Biochemist: The target is a helix-turn-helix transcriptional regulator from Fastidiosibacteraceae: MSISKNKLSAAQAISEITGHLYFGDMVKSLRMCDNISQAEMARSIGISRQYLCNIESGERKADVELALKFAEYLKHPKEFFISRLLEDQLYTAGLDYTITLKAS

The starting antibody Fv, with heavy (HC) and light (LC) chains each numbered sequentially, is: VH: EVKLVESGGDLVKPGGSLKLSCAASGFTFSNYDMSWVRQTPDKRLEWVATISRSGKNTYYPDSVKGRFTISRDNAKNTLYLQIDSLKSEDTAIYFCARDDDDGGMDYWGQGTSVTVSS VL: DIVMTQSPATLSVTPGDRVSLSCRASQTIGKMLHWYQQKSHESPRLLIKFAKTLESGIPSRFSGSGSGSDFTLSINSVEPEDVGVYYCQNDNGATLTFGGGTKLEIK

Computed backbone of the complex, before any changes:
Amino acid sequence: MSISKNKLSAAQAISEITGHLYFGDMVKSLRMCDNISQAEMARSIGISRQYLCNIESGERKADVELALKFAEYLKHPKEFFISRLLEDQLYTAGLDYTITLKAS
Amino acid sequence: EVKLVESGGDLVKPGGSLKLSCAASGFTFSNYDMSWVRQTPDKRLEWVATISRSGKNTYYPDSVKGRFTISRDNAKNTLYLQIDSLKSEDTAIYFCARDDDDGGMDYWGQGTSVTVSS
Amino acid sequence: DIVMTQSPATLSVTPGDRVSLSCRASQTIGKMLHWYQQKSHESPRLLIKFAKTLESGIPSRFSGSGSGSDFTLSINSVEPEDVGVYYCQNDNGATLTFGGGTKLEIK
């Protein structure tokens, strides 16, 4: 399943500067492309606005469970969200790998 | 120029009902969550309702839940607040406010006065 | 709900004074705190968002500090036009709550 190019355009611009798509920036861009406020998303998935804000800014890292909730809420493939989460964690640790998830 | 104009405030009896309106102009209304905040005679501010920009989700404090209904008509650029089972403690100036995703309620209307007395 | 407590209730000052207004949350709210000014016979006006970020068009003599549960609004040099009531507002939950306000007046 593909992500709309328009939904990722702001995150892609950041990626072109840094060479990496940060998970928080991707989440923010997809939310904003769907015209969803940060407050609305936080309420809908059951987290505080502070928590979502910190995820989007990169000050806090999402876990797999939260990433799955984001994928469901924003209506994107789980595999895409999880691969971006893992790639971001590796990139932050200084490792530039591509992760592809295959359903078993 | 962002402009919010409330109307519909009145003097009403306890147990009555009232519908407030807020006409919005100068911005794309459907891009913003909207709120109602009231100011009681003692000058305290109390949030009473928020509605998402799509109109799909609404939020209320426990103090008004079940009696207040926020709604919006994005085609008419208008926000509404239906107030049922009015109580004396609902006496206040009711403000329409625009929620900014980047923080706070950045524009407020002039308010409309609701007085509940027997 | 998160209770927001402002102190002092009233602050009487002379123009040019440096003042600080306190706002305390009953539990941690991170930086999810906004400040508003309400002048007599006017609607509230957003001054500071996310504890520290000055809203566009607000004079630089206003500043905000704090995080967690203790927040301060400072006015570096008070001007007569700053007379009014200042409210803090919690934005970290399903419900939004305001402090009781601090009235700033000129002696």

Structural biologist: All structures and outcomes here are predicted rather than measured, and real binding may differ.

Biochemist: What happens with HC N57Y/Y59A and LC K31L?

Structural biologist: HC N57 hydrogen-bonds to target E40, HC Y59 rests against target R43, and LC K31 grazes target C53. The mutant is predicted to bind far more weakly than the start, with no reliable pose. Disrupting both HC contacts may be responsible.

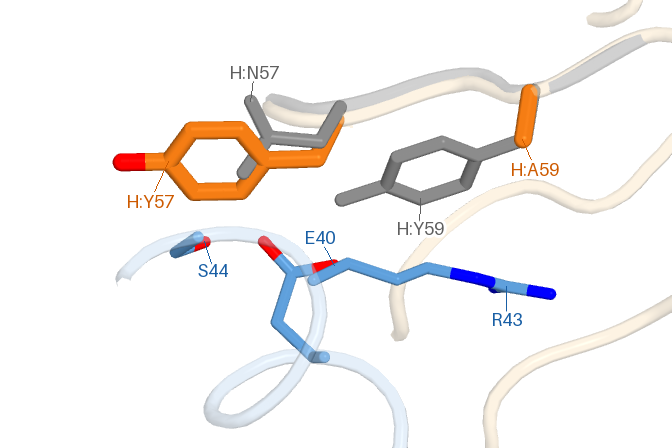
HC N57Y/Y59A overlaid near target E40, R43 and S44, with old side chains gray, new ones orange and target residues blue. Dashes in these pictures mark polar contacts in a single prediction; the discussion ignores those that don't recur across predictions.

Biochemist: And HC N31R/S52R?

Structural biologist: HC N31 hydrogen-bonds to target N35, and HC S52 brushes target E40. Predicted binding is much weaker, and no convincing pose emerges. Arginine could complement the glutamate, but may be too bulky here.

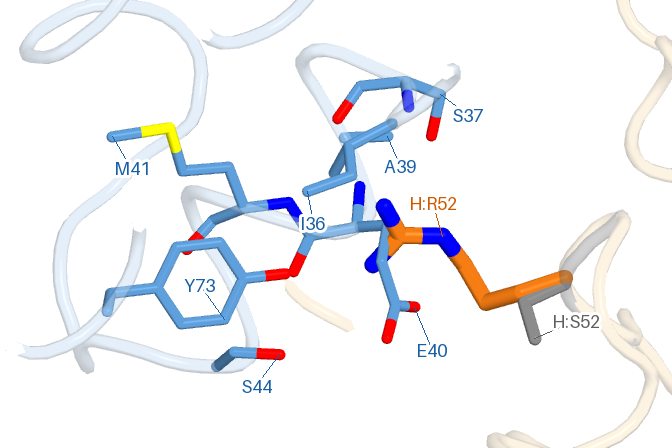
HC S52R overlaid near target S37, E40 and S44.

Biochemist: What about HC R53K?

Structural biologist: The arginine hydrogen-bonds to target N35 and lies against target N35 and S37. Predicted binding is about unchanged. Lysine keeps those contacts, which probably explains it. Elsewhere, LC F50 meets target R49, while HC N31 loses its hydrogen bond.

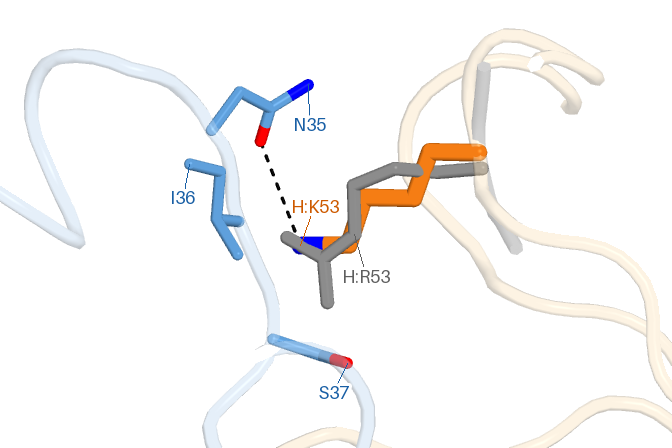
HC R53K beside target N35, I36 and S37.

Biochemist: And HC S52N with LC A94F?

Structural biologist: The serine skims target E40, and the alanine's backbone hydrogen-bonds to target R43. This mutant is predicted to bind more tightly and becomes the incumbent, the base for further edits. HC N52 hydrogen-bonds to and nestles against target E40, while LC F94 keeps the backbone bond and adds packing against target R43. LC F50 meets target R49, though HC N31 loses its bond and HC R53 leaves target S37. The amide's reach or the ring's broad face could help, but neither is isolated.

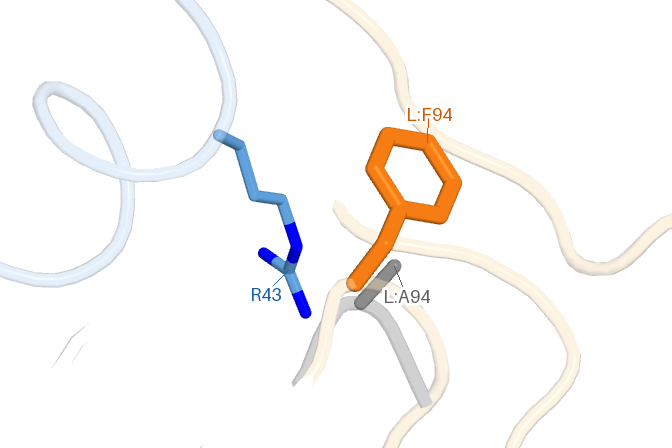
LC A94F beside target R43.

Biochemist: How does LC I29P/L96D fare?

Structural biologist: The original residues lightly touch target Q50 and R43, respectively. Expected binding is far weaker than the incumbent's, without a dependable pose. Such faint contacts explain little, though proline may distort its loop and aspartate may be costly to bury.

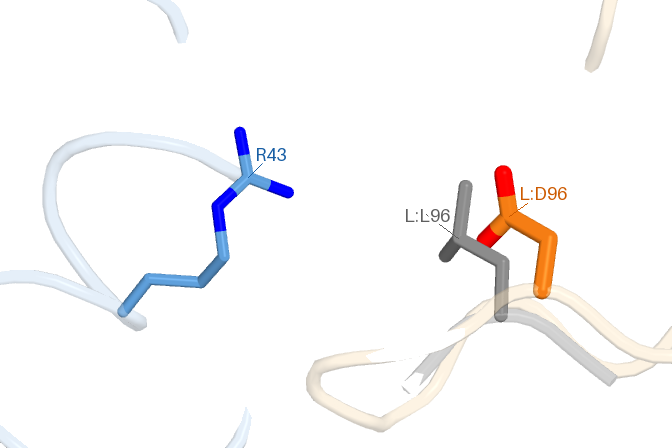
LC L96D beside target R43.

Biochemist: What of HC D102T/G103D with LC F94Y?

Structural biologist: Both HC residues graze target R49, and LC F94 holds target R43 through packing and a backbone bond. The mutant is predicted to bind much more weakly, and its placement is uncertain. Replacing glycine might strain the HC loop, but any of the edits could contribute.

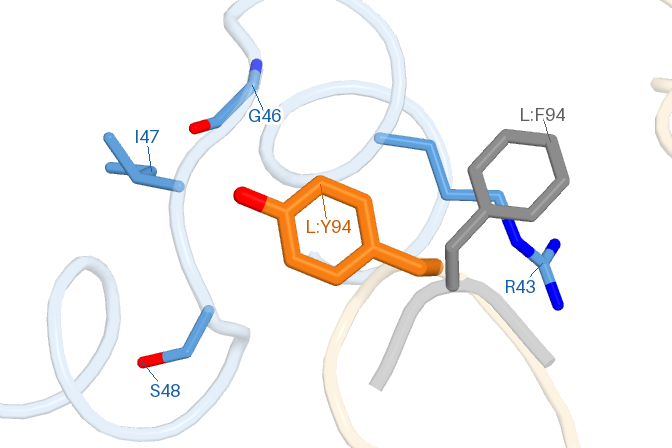
LC F94Y overlaid near target R43, G46, I47 and S48.

Biochemist: And HC S30N/D102H with LC D91L?

Structural biologist: In the incumbent, HC S30 brushes target N35 and HC D102 brushes target R49, with which LC D91 packs and forms a salt bridge. Predicted binding weakens. HC N30 stays peripheral, HC H102 packs and hydrogen-bonds with target Q38, and HC D101 gains a salt bridge to target R31 and contact with target S37. However, LC L91 offers target R49 only a backbone bond, and that arginine also loses LC F50's packing and HC D101's backbone bond. These losses probably outweigh the gains.

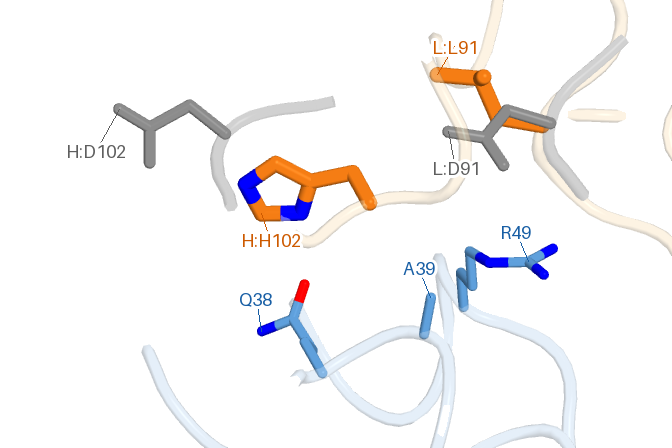
HC D102H and LC D91L near target Q38, A39 and R49.

Biochemist: What does HC S30Q do?

Structural biologist: The serine hardly reaches target N35, and the mutant is predicted to bind about as tightly as the incumbent. Glutamine's contact is equally faint, suggesting little depends on this side chain.

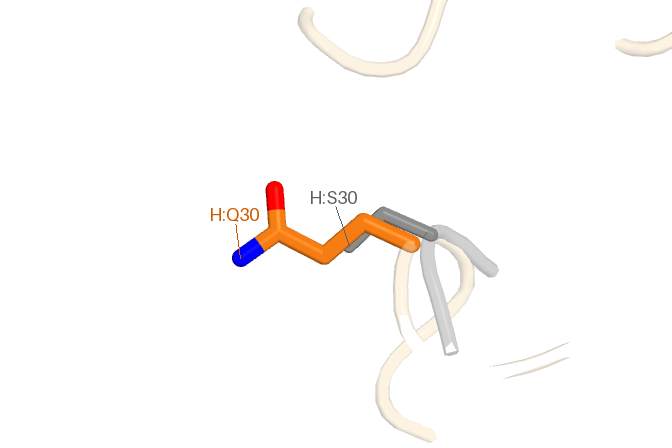
A close-up of HC S30Q.

Biochemist: How about HC R53Q with LC F94M?

Structural biologist: HC R53 packs and hydrogen-bonds with target N35, as LC F94 does with target R43. The pair is predicted to bind more weakly. The pose shifts: both new residues still pack, but HC Q53 bonds to target N35's backbone, LC M94 lacks the backbone bond, and HC N52 loses its bond to target E40. Those missing bonds may explain the decline.

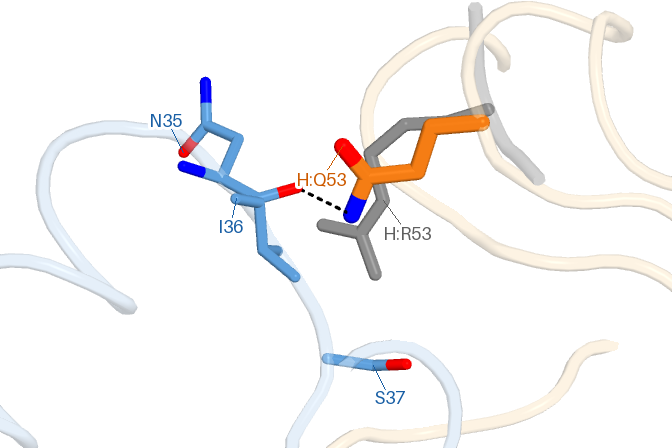
HC R53Q beside target N35, I36 and S37.

Biochemist: And HC Y59F?

Structural biologist: The tyrosine leans on target R43 and, in the incumbent, hydrogen-bonds to target S44. Predicted binding tightens, making this mutant the incumbent. Phenylalanine gives up that bond but packs against both target E40 and R43. Without the hydroxyl, the ring may settle better against their hydrocarbon stems.

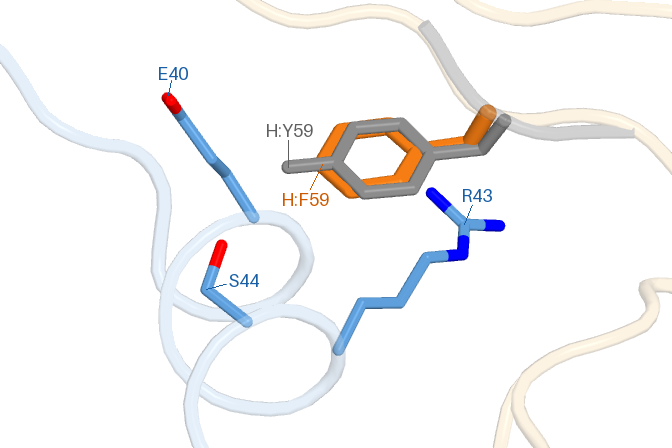
HC Y59F beside target E40, R43 and S44.

Biochemist: What happens with LC G30K?

Structural biologist: The glycine now only skims target Q50. This mutant is predicted to bind far more weakly and has no trustworthy pose. The loop may need glycine's backbone freedom, or lysine may be too large or too positive near the target's arginines.

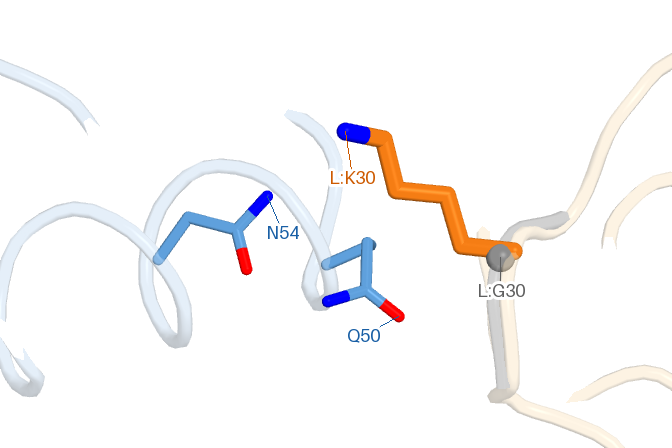
LC G30K overlaid near target Q50 and N54.

Biochemist: And LC T28D?

Structural biologist: The threonine makes no consistent target contact, and predicted binding holds about level. Aspartate makes none either, probably explaining the tolerance. The incumbent stays.

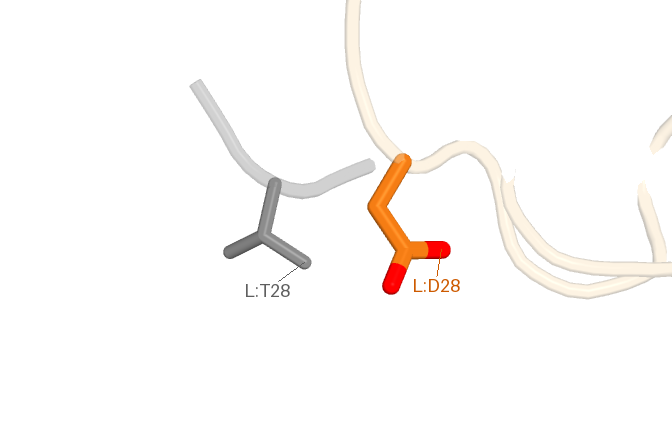
A close-up of LC T28D.

Biochemist: What about HC R53I with LC N92D/L96H?

Structural biologist: HC R53 packs and hydrogen-bonds with target N35, LC N92 bonds to the backbone of target R49 and Q50, and LC L96 grazes target R43. Much weaker binding is predicted, with no settled pose. Isoleucine and aspartate both remove side-chain hydrogen-bond donors, a plausible cost, though the edits cannot be separated.

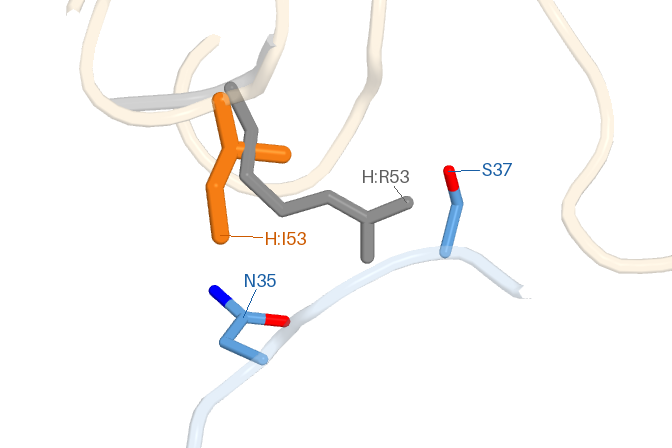
HC R53I overlaid near target N35 and S37.

Biochemist: And HC R53K/K56S with LC T28D?

Structural biologist: HC R53 has those same contacts with target N35, while the other two lack steady partners. The mutant is predicted to bind more tightly and takes over as incumbent. HC K53 keeps only the packing, HC S56 and LC D28 remain unengaged, and HC N57 gains a hydrogen bond to target S44. That bond or reduced positive charge may help. HC R53K and LC T28D are each neutral in earlier mutants, but HC K56S never appears alone, so the combination may matter.

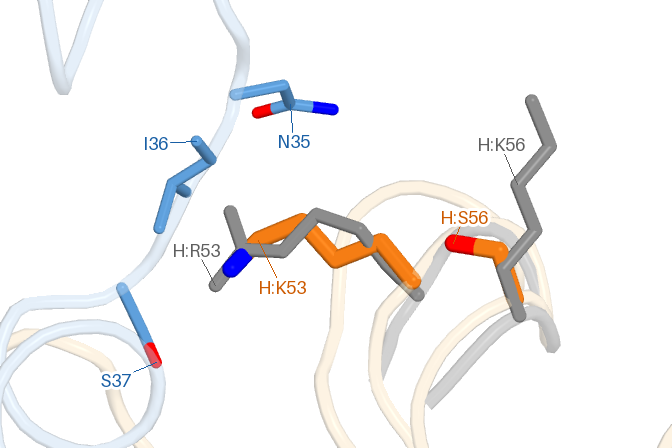
HC R53K/K56S with target N35, I36 and S37.

Biochemist: How does HC N52S/N57F fare?

Structural biologist: Both asparagines hydrogen-bond to target E40, and HC N57 also bonds to target S44. Predicted binding is far weaker, leaving the pose unresolved. Serine is shorter and phenylalanine cannot make those bonds, so the glutamate probably loses its polar partners.

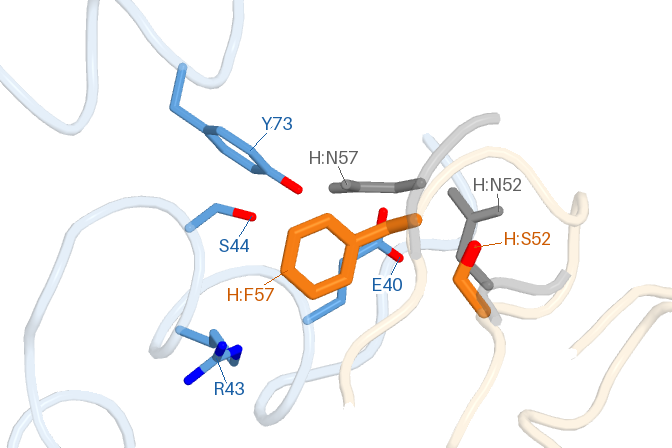
HC N52S/N57F overlaid near target E40, R43, S44 and Y73.

Biochemist: Which design comes out best overall?

Structural biologist: The incumbent, carrying HC S52N/R53K/K56S/Y59F and LC T28D/A94F, has a confidently modelled interface and is predicted to bind far more tightly than the start: VH: EVKLVESGGDLVKPGGSLKLSCAASGFTFSNYDMSWVRQTPDKRLEWVATINKSGSNTFYPDSVKGRFTISRDNAKNTLYLQIDSLKSEDTAIYFCARDDDDGGMDYWGQGTSVTVSS VL: DIVMTQSPATLSVTPGDRVSLSCRASQDIGKMLHWYQQKSHESPRLLIKFAKTLESGIPSRFSGSGSGSDFTLSINSVEPEDVGVYYCQNDNGFTLTFGGGTKLEIK

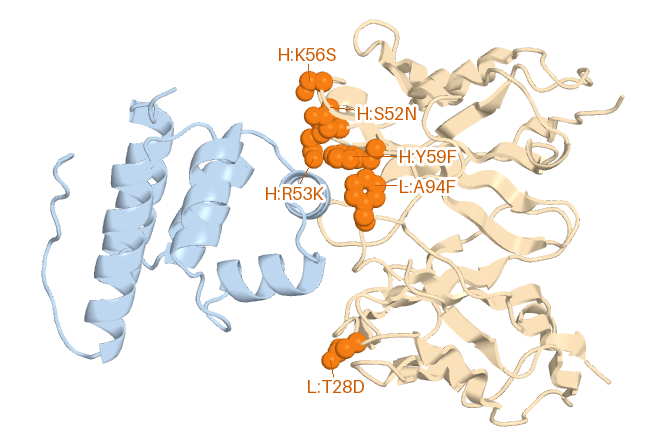
The final complex, with the target pale blue, the binder pale orange and changed side chains as orange spheres.

Biochemist: So what does this target want from a binder?

Structural biologist: The predictions favor asparagines at HC 52 and 57 to hydrogen-bond with target E40 and S44, and aromatic rings around target R43 from HC W47, HC F59 and LC F94. Target R49 suits an acid at LC 91, flanked by hydrophobic LC M32 and F50, with LC N92 bonding to the target backbone. At HC 53, lysine or arginine provides a long side chain to rest against target N35. HC 30 and LC 28 appear more forgiving.

The predictions disfavor lysine in place of LC G30. Less certainly, since the evidence comes from combined edits, they also argue against aromatics at HC 57, polar replacements for LC L96, and giving up the salt bridge to target R49.